# An antibody Fv against Terminal repeat-encoded protein

The starting design is an antibody Fv whose heavy and light chains meet around the N-terminus and adjoining helix of Terminal repeat-encoded protein. All structures here come from models, and all effects on binding are computed from them, not measured.

Target sequence: MFYKSKWIKLKTLVLSLILMMQNDKDRSTHVKIGEIVALESILSKMDEYDGGNDFQNLKYEEHKNRINKKGN

Starting design: VH: QVQLQQSGAELSKPGASVKMSCKASGYTFSVDAFHWIKQRPGQGLEWIGYIILGNGDTEYNQNFKDKATLTADKSSSTAYMELSSLTSEDSAVYYCARTHPPETYWGQGTTLTVSS VL: DIQLTQSPSSLAVSAGDNVTMSCKSSQSVYDSFVGLELLAWYQQKPGQSPKLLIYWASYRASGVPDRFTGSGSGTDFTLTISRVQVEDLAIYYCHQSNGPHTFGGGTKLEIK

Predicted starting complex, target first:
């Protein structure tokens, strides 16, 4: 993460944590759901500040991956 | 589903310039970083620099600051690298690598041959 | 800049062996702002692009078998491959992103 902007470093960390938690096979789903929702709220606010669309892209890809798993 | 497609092999003369491309398929994040890496035959990996897709921020390895120029087209999710004042030392495979958090994915490489 | 020194430069082992290789950095690769060791391991098979194996010192990338293990902190890092397979023939590079990106010189793994 050798980035010029600390904003980019933080947003990269938030996205990374969401995606890692979604792929964690630990069965403590209630705790992980709460943590993911909190991180997604932060990501949504970061999009408001920088005009990004990363939260919607994340949810779209999540939905697409769920459909692909079911289809195969 | 994330793939990187790099432009085709280049044959160039000393003193010329070349511009190569790296296109991401699938979705991108605004924080996605496109890195460029040089590998000479039988040698290791040398980082050139990155560009952040969403805001155009760049950082360069000091050794490439006068050699490489990085640009991107956000609407097409494509990164570009221009190499100037080519010499035989610039003959290498050039990879683009995309950090799509938390992981990094690599393109197939673009071979540049500079011959006099 | 942060220099990465890998050892050994090459090794040859039999299939089924366990192997360990080292990456030492000239200064810390720990970024206190994000709380992470910014060290990665890449595999480059002959004629192929590098492939990410390990990021943040110890996290396996998607699709990487659990016989690949990264460990270490600060300046000393290790990649371990248990039960080496014939397809593990490659050069392994460590990489840091706490400063201007650098790669180690590589460790070439051959299977006897």
């Amino acid at each position: 993460m050798f980035y010029k902007s600390k904003w980019i470093k933080l947003k990269t960390l938030v996205l990374s944590l969401i995606l890692m938690m979604q792929n964690d096979k630990d069965r403590s789903t209630h705790v992980k759901i709460g943590e993911i929702v909190a991180l997604e709220s932060i990501l949504s606010k970061m999009d408001e500040y920088d005009g990004g669309n990363d939260f919607q892209n994340l949810k779209y890809e999540e939905h697409k991956n769920r459909i692909n798993k079911k289809g195969n | 589903q994330v793939q990187l497609q790099q432009s085709g092999a280049e044959l160039s003369k000393p003193g010329a310039s070349v511009k190569m491309s790296c296109k991401a398929s699938g979705y991108t994040f605004s924080v996605d970083a496109f890195h460029w890496i040089k590998q000479r035959p039988g040698q290791g990996l040398e980082w050139i620099g990155y560009i952040i897709l969403g805001n155009g921020d760049t950082e360069y390895n000091q050794n490439f600051k006068d050699k490489a120029t990085l640009t991107a087209d956000k609407s097409s999710s494509t990164a570009y690298m221009e190499l100037s004042s080519l010499t035989s030392e610039d003959s290498a495979v050039y990879y683009c690598a995309r950090t799509h958090p938390p992981e990094t994915y690599w393109g197939q490489g673009t071979t540049l041959t500079v011959s006099s | 800049d942060i220099q990465l020194t890998q050892s050994p430069s090459s090794l040859a082992v039999s299939a089924g062996d366990n192997v360990t290789m080292s990456c030492k950095s000239s200064q810390s690769v720990y970024d206190s702002f994000v709380g992470l060791e910014l060290l990665a391991w890449y595999q480059q098979k002959p004629g192929q692009s590098p492939k990410l194996l390990i990021y943040w010192a110890s996290y396996r990338a998607s699709g990487v078998p659990d016989r690949f293990t990264g460990s270490g902190s600060g300046t000393d890092f290790t990649l371990t491959i248990s039960r080496v397979q014939v397809e593990d023939l490659a050069i392994y590079y460590c990489h840091q992103s706490n400063g201007p990106h650098t790669f180690g010189g590589g460790t070439k793994l051959e299977i006897k």

Numbering is sequential along each chain. Binder residues are marked heavy or light, and unmarked residues belong to the target.

Both chains surround Phe2, while heavy Tyr50 and light Ser97 hydrogen-bond to the N-terminal backbone. Light CDR1, light CDR2 and heavy CDR3 line the helix from Lys6 to Met20, and heavy CDR1 reaches a patch around Asp54. This design is the first running best, and a step's substitutions carry forward only if they improve on the running best.

## The N-terminus and its surroundings

What does heavy Tyr50Arg with light Asp31Ser/Phe33Trp do? The tyrosine holds Phe2 through Lys4, the aspartate forms a salt bridge with Lys9, and the phenylalanine lies against Lys6 and Lys9.

The predicted effect is strongly negative. Light Trp33 still reaches Lys6, but the other two positions disengage and packing around Phe2 and Tyr3 thins. Losing an aromatic platform and a charge pair together probably explains it.

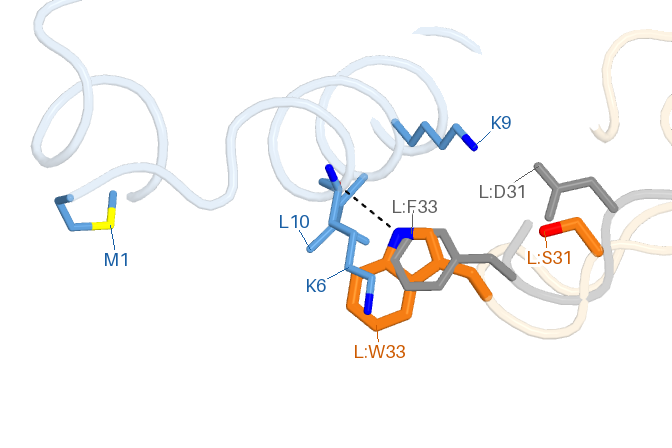
Light Asp31Ser/Phe33Trp, with old side chains gray, new ones orange, and target Met1, Lys6, Lys9 and Leu10 blue. Each close-up shows one of several predicted models, with close polar atoms joined by dashes; the text goes by what most predictions agree on, which may be fewer bonds.

Heavy Thr28 bonds to Asn57 through its backbone, light Leu38 touches Met1, and light Gly99 grazes Phe2. How does heavy Thr28Ile with light Leu38Tyr/Gly99Asp fare?

It underperforms in silico. Light Tyr38 adds a hydrogen bond to the Met1 backbone, but heavy-chain hydrogen bonds to Asn57, Phe2 and Lys4 disappear, which may outweigh the gains.

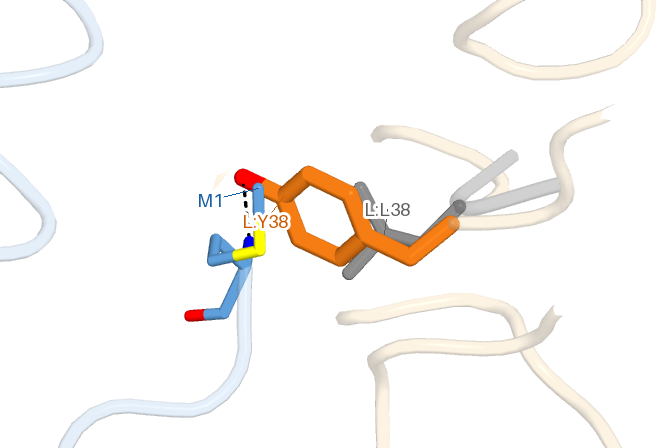
Light Leu38Tyr beside target Met1.

What about heavy Phe29Ile/Ser30Arg/Asp57Gln? The phenylalanine nestles among Leu15, Leu19, Asp54 and Leu58, the serine hydrogen-bonds to Asp54, and the aspartate touches Lys4.

This variant is expected to be a much weaker binder. It cannot be placed reliably on the target, so contacts offer no explanation.

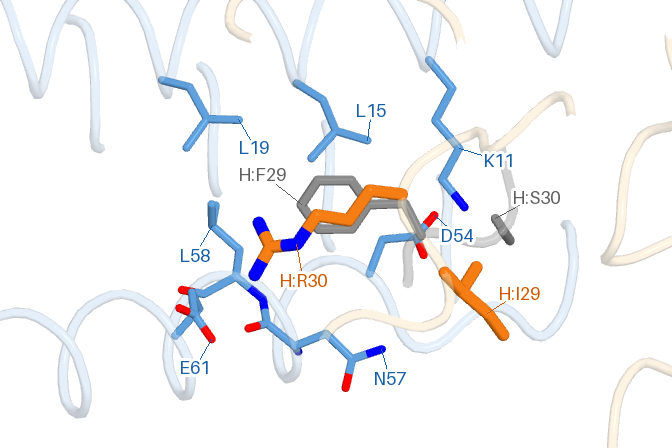
Heavy Phe29Ile/Ser30Arg overlaid on the earlier pose, near target Lys11, Leu15 and Asp54.

Heavy Thr99 skims Tyr3, light Ser97 pairs backbones with Met1 and Phe2, and light Pro100 rests on Phe2. What follows from heavy Thr99Phe with light Ser97Leu/Pro100Trp?

The design underperforms by a wide margin in silico. The backbone pairing vanishes, light Trp100 finds no lasting partner, and heavy Phe99 still only skims Tyr3. The space around the N-terminus may be too tight for so much bulk.

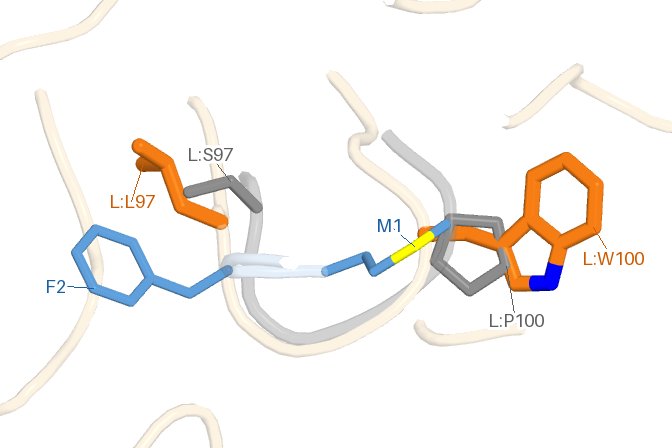
Light Ser97Leu/Pro100Trp beside target Met1 and Phe2.

How does heavy Tyr27Trp/Ser30Ala/Glu59Leu compare, given that the tyrosine meets Asn57 and Glu61, the serine bonds to Asp54, and the glutamate touches Phe2 and Lys4?

Its predicted effect is negative. Heavy Trp27 keeps only Glu61, heavy Ala30 only the backbone bond to Asp54, and heavy Leu59 only Phe2. These losses with polar partners plausibly add up.

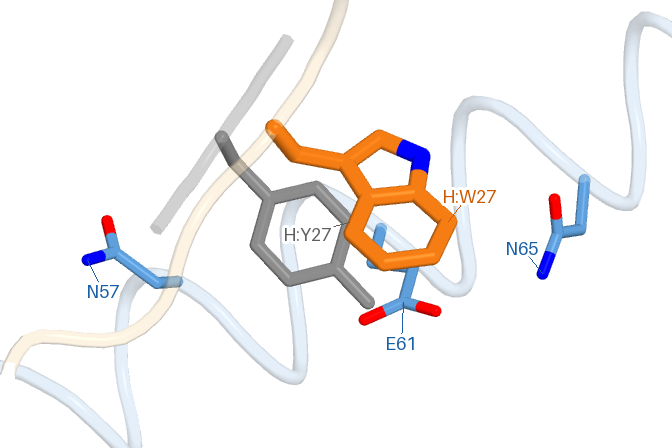
Heavy Tyr27Trp near target Asn57, Glu61 and Asn65.

## The light-chain loops

What happens with light Leu38Phe/Trp56Ile/Tyr59Asp? The leucine touches Met1, the tryptophan covers Ser16 and Met20, and the tyrosine also leans on Met20.

A far weaker binder is expected. Light Phe38 retains Met1, but light Ile56 leaves the helix and light Asp59 hardly reaches it. Methionine sits well against aromatic rings, so uncovering Met20 is a likely cost.

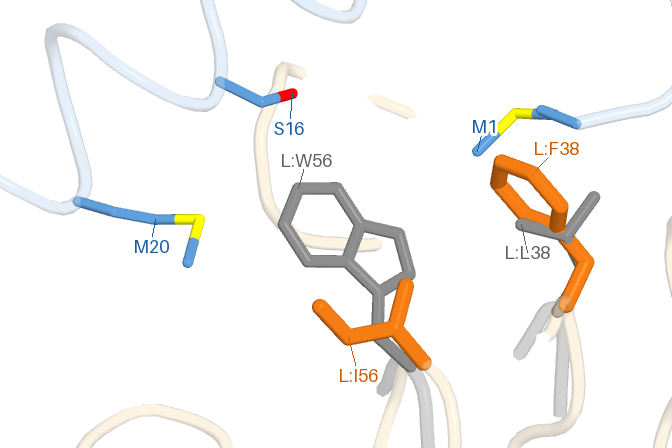
Light Leu38Phe/Trp56Ile with target Met1, Ser16 and Met20.

Light Asp31 pairs with Lys9, while light Tyr55 and light Gly99 only brush Met20 and Phe2, respectively. What does light Asp31Tyr/Tyr55Phe/Gly99Ala bring?

The predicted effect is large and negative. No dependable binding arrangement emerges, so blaming the removal of Lys9's acidic partner remains a guess.

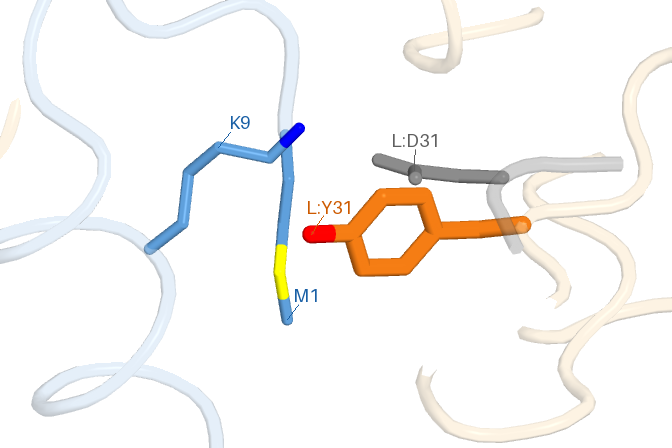
Light Asp31Tyr overlaid on the earlier pose, with target Met1 and Lys9.

And light Asp31Arg/Ser97Asp/Gly99Leu, which replaces the partner of Lys9, the serine bonded to Met1 and Phe2, and the glycine beside Phe2?

It underperforms severely in silico, and its placement is uncertain. Arginine could repel Lys9, but there are no trustworthy contacts to confirm this.

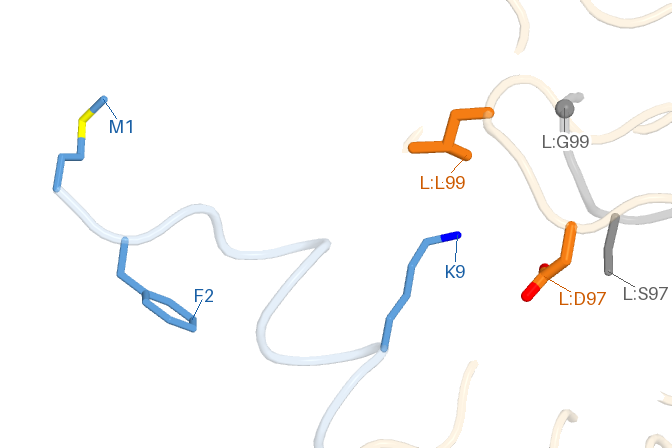
Light Ser97Asp/Gly99Leu with target Met1, Phe2 and Lys9.

## Heavy CDR1 and the helix face

Heavy Ser30 bonds to Asp54, heavy Val31 sits against Ile8 and Lys11, and light Leu38 meets Met1. How does heavy Ser30Val/Val31Ala with light Leu38Arg do?

It is expected to be a much weaker binder. The model settles on no reliable complex, leaving the cause open, though arginine may be unwelcome beside the nonpolar Met1 side chain.

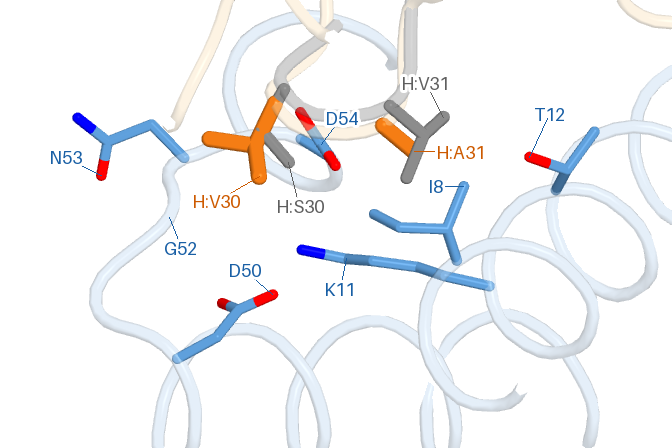
Heavy Ser30Val/Val31Ala near target Ile8, Lys11 and Asp54.

What does heavy Tyr27Asn/Ser30Trp with light Trp56Tyr do? The old tyrosine touches Asn57 and Glu61, the serine bonds to Asp54, and the old tryptophan covers Ser16 and Met20.

This design outperforms the start in silico and becomes the running best. Heavy Trp30 keeps the backbone bond to Asp54 while spreading over Ile8, Asp50 and Gly52. Light Tyr56 retains both helix contacts, adds Met1 and hydrogen-bonds to Ser16, and heavy Asn27 touches Tyr60 and Glu61. Broader packing and the new polar bond probably help, although this step cannot separate their contributions.

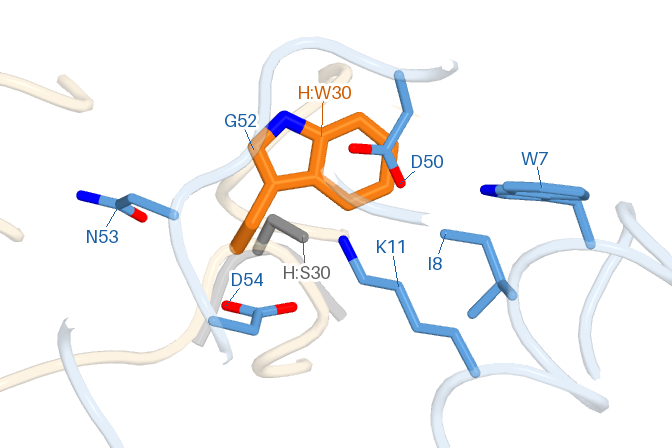
Heavy Ser30Trp among target Ile8, Asp50, Gly52 and Asp54.

What comes of light Leu38Tyr/Tyr59Trp/Gly99Ser, whose old residues touch Met1, Met20 and, faintly, Phe2?

The predicted effect is negative. All three positions keep their partners, and light Tyr38 bonds to the Met1 backbone. Elsewhere, however, heavy Thr58 releases Lys4, heavy Glu59 releases Phe2, and light Tyr55 releases Met20, suggesting that the larger side chains disturb the wider fit.

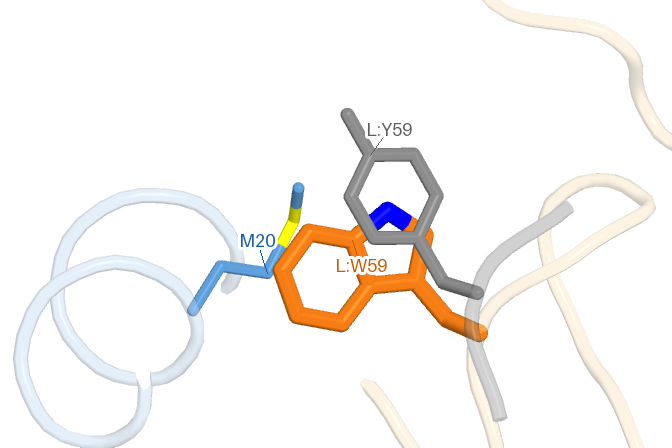
Light Tyr59Trp beside target Met20.

Heavy Thr28 bonds to Asn57, light Asp31 to Met1 and Lys9, and light Tyr56 spans Met1, Ser16 and Met20. How does heavy Thr28Asp with light Asp31Glu/Tyr56Leu compare?

A weaker binder is expected. The Fv shifts, though heavy Asp28 keeps its backbone bond and light Glu31 the salt bridge. Light Leu56 touches only Met20, so losing the ring and its hydroxyl may contribute.

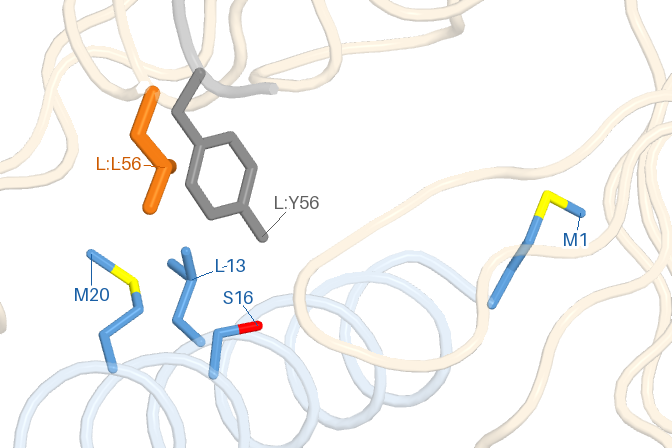
Light Tyr56Leu with target Met1, Leu13, Ser16 and Met20.

## The heavy-chain loops and their neighbours

What follows from heavy Tyr50Asp/Thr99Pro with light Ser97Thr? The tyrosine holds Phe2, Tyr3 and the Lys4 backbone, the old threonine grazes Tyr3, and the serine pairs backbones with Phe2.

The variant greatly underperforms in silico. Heavy Asp50 gains a salt bridge to Lys4, but heavy Pro99 has no stable contact, light Thr97 bonds to Met1 instead, and packing around Tyr3 falls away. A charge pair apparently cannot make up for that packing.

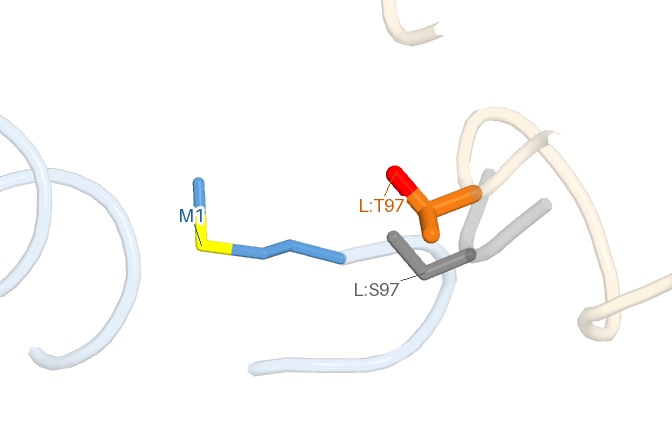
Light Ser97Thr beside target Met1.

Heavy Phe29 lies between Leu15 and the Asp54 to Glu61 stretch, heavy Trp30 covers Ile8, Asp50 and Gly52, and light Asp31 holds Met1 and Lys9. What about heavy Phe29Arg/Trp30Arg with light Asp31Val?

The predicted effect is strongly negative. In a shifted complex, the arginines form salt bridges with Glu61, Asp50 and Asp54, but heavy Arg30 also approaches Lys11, and light Val31 touches only Leu13. Charge repulsion, lost ring packing and the missing Lys9 bridge probably outweigh the new pairs.

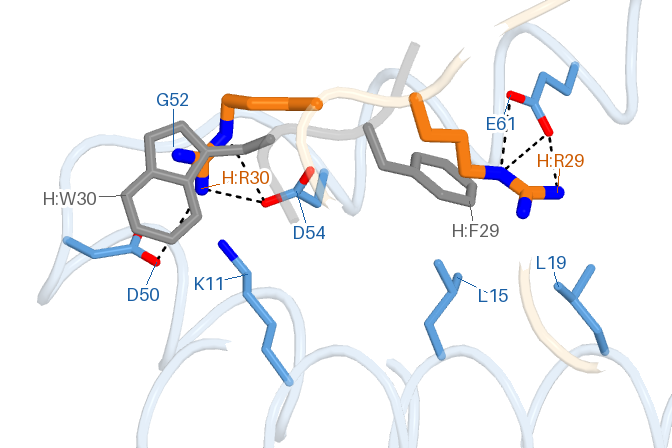
Heavy Phe29Arg/Trp30Arg near target Lys11, Asp50, Asp54 and Glu61.

How does heavy Phe29Pro/Asp57Glu/Thr58Asn fare? The phenylalanine touches Leu15, Asp54, Asn57, Leu58 and Glu61, the aspartate scarcely reaches Lys4 and Ser5, and the threonine's backbone bonds to Lys4.

It is expected to be a stronger binder and becomes the running best. Heavy Glu57, one methylene longer, hydrogen-bonds to the Lys4 and Ser5 backbone and the Ser5 side chain, while heavy Asn58 preserves the Lys4 bond. Heavy Pro29 touches only Asn57 and heavy positions 27 and 28 lose contacts, yet heavy Trp30 adds Trp7, Lys11 and a backbone bond to Asn53. The glutamate's reach, a reseated loop or both may be responsible.

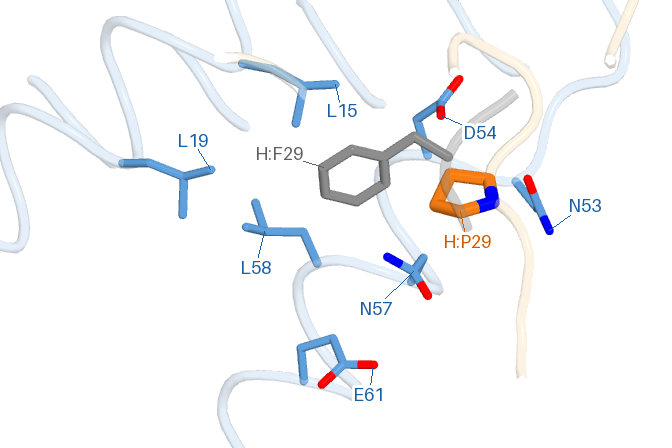
Heavy Phe29Pro near target Leu15, Asp54, Asn57 and Leu58.

Heavy Trp30 now bridges the helix and the Asp50 to Asp54 stretch, heavy Glu57 grips Lys4 and Ser5, and light Tyr56 spans Met1, Ser16 and Met20. What does heavy Trp30Thr/Glu57Asp with light Tyr56Trp do?

It underperforms sharply in silico. Heavy Thr30 bonds to Asn53 and Asp54 but lacks the ring's packing, heavy Asp57 merely brushes Ser5, and light Trp56 loses Met1 and the Ser16 bond. This suggests that the three replaced residues matter as a group, without ranking them.

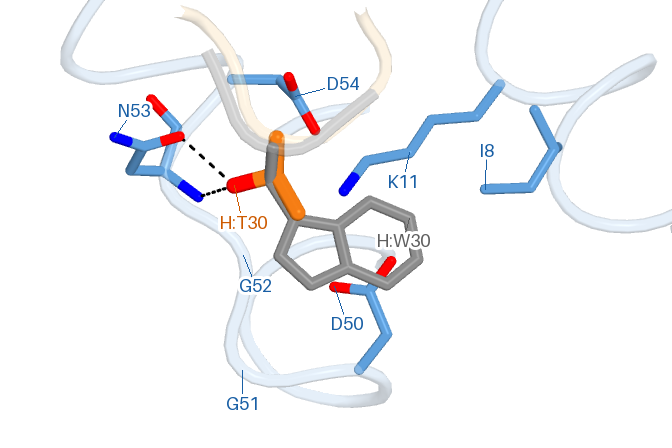
Heavy Trp30Thr among target Ile8, Lys11, Asn53 and Asp54.

What happens with heavy Pro101Gln/Pro102Phe and light Asn98Ile? The first proline rests on Thr12, the second on Ser16 and Leu19, and the asparagine skims Met1 and Phe2.

A much weaker binder is expected. No reliable placement is available to explain why, though the rigid prolines may shape heavy CDR3 to fit the helix.

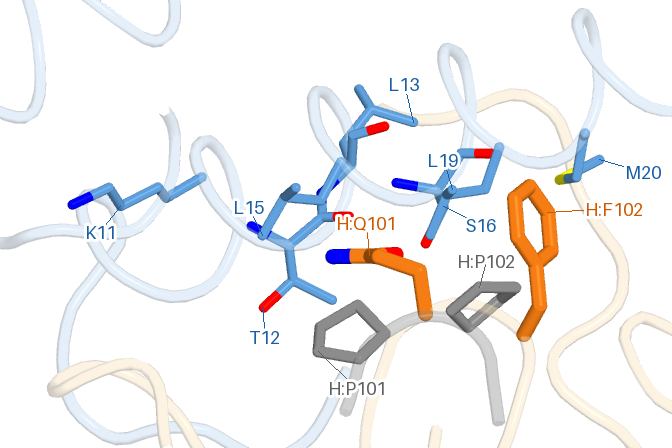
Heavy Pro101Gln/Pro102Phe overlaid on the earlier pose, near target Thr12, Ser16 and Leu19.

## The whole interface

The best design overall carries heavy Tyr27Asn/Phe29Pro/Ser30Trp/Asp57Glu/Thr58Asn and light Trp56Tyr. It outperforms the start in silico, and its interface is modelled with confidence.

Final design: VH: QVQLQQSGAELSKPGASVKMSCKASGNTPWVDAFHWIKQRPGQGLEWIGYIILGNGENEYNQNFKDKATLTADKSSSTAYMELSSLTSEDSAVYYCARTHPPETYWGQGTTLTVSS VL: DIQLTQSPSSLAVSAGDNVTMSCKSSQSVYDSFVGLELLAWYQQKPGQSPKLLIYYASYRASGVPDRFTGSGSGTDFTLTISRVQVEDLAIYYCHQSNGPHTFGGGTKLEIK

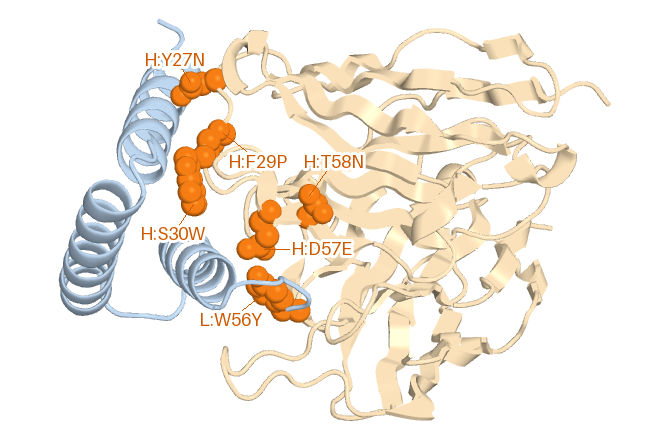
The final complex, with the target pale blue, the binder pale orange, and side chains that differ from the start as orange spheres.

Because every step combines substitutions, preferences at single positions are inferences. At the target's N-terminus, the predictions favor keeping the original cradle: heavy Trp47 with light Pro100 and light His101 around Phe2, aromatic heavy Tyr50 against Tyr3, and small light Ser97 pairing with the backbone. Beside it, they favor glutamate at heavy 57, long enough to bond with Lys4 and Ser5.

Along the helix, they favor an acid at light 31 for Lys9, tyrosines at light 56 and 59 around Met20, and prolines at heavy 101 and 102. A broad tryptophan at heavy 30, next to proline at heavy 29, links the helix to the Asp50 to Asp54 patch.

The predictions argue against crowding light CDR3, stripping rings away from Tyr3 or Met20, and placing arginine near Lys9 or Lys11. They also disfavor gaining a salt bridge at the expense of close packing.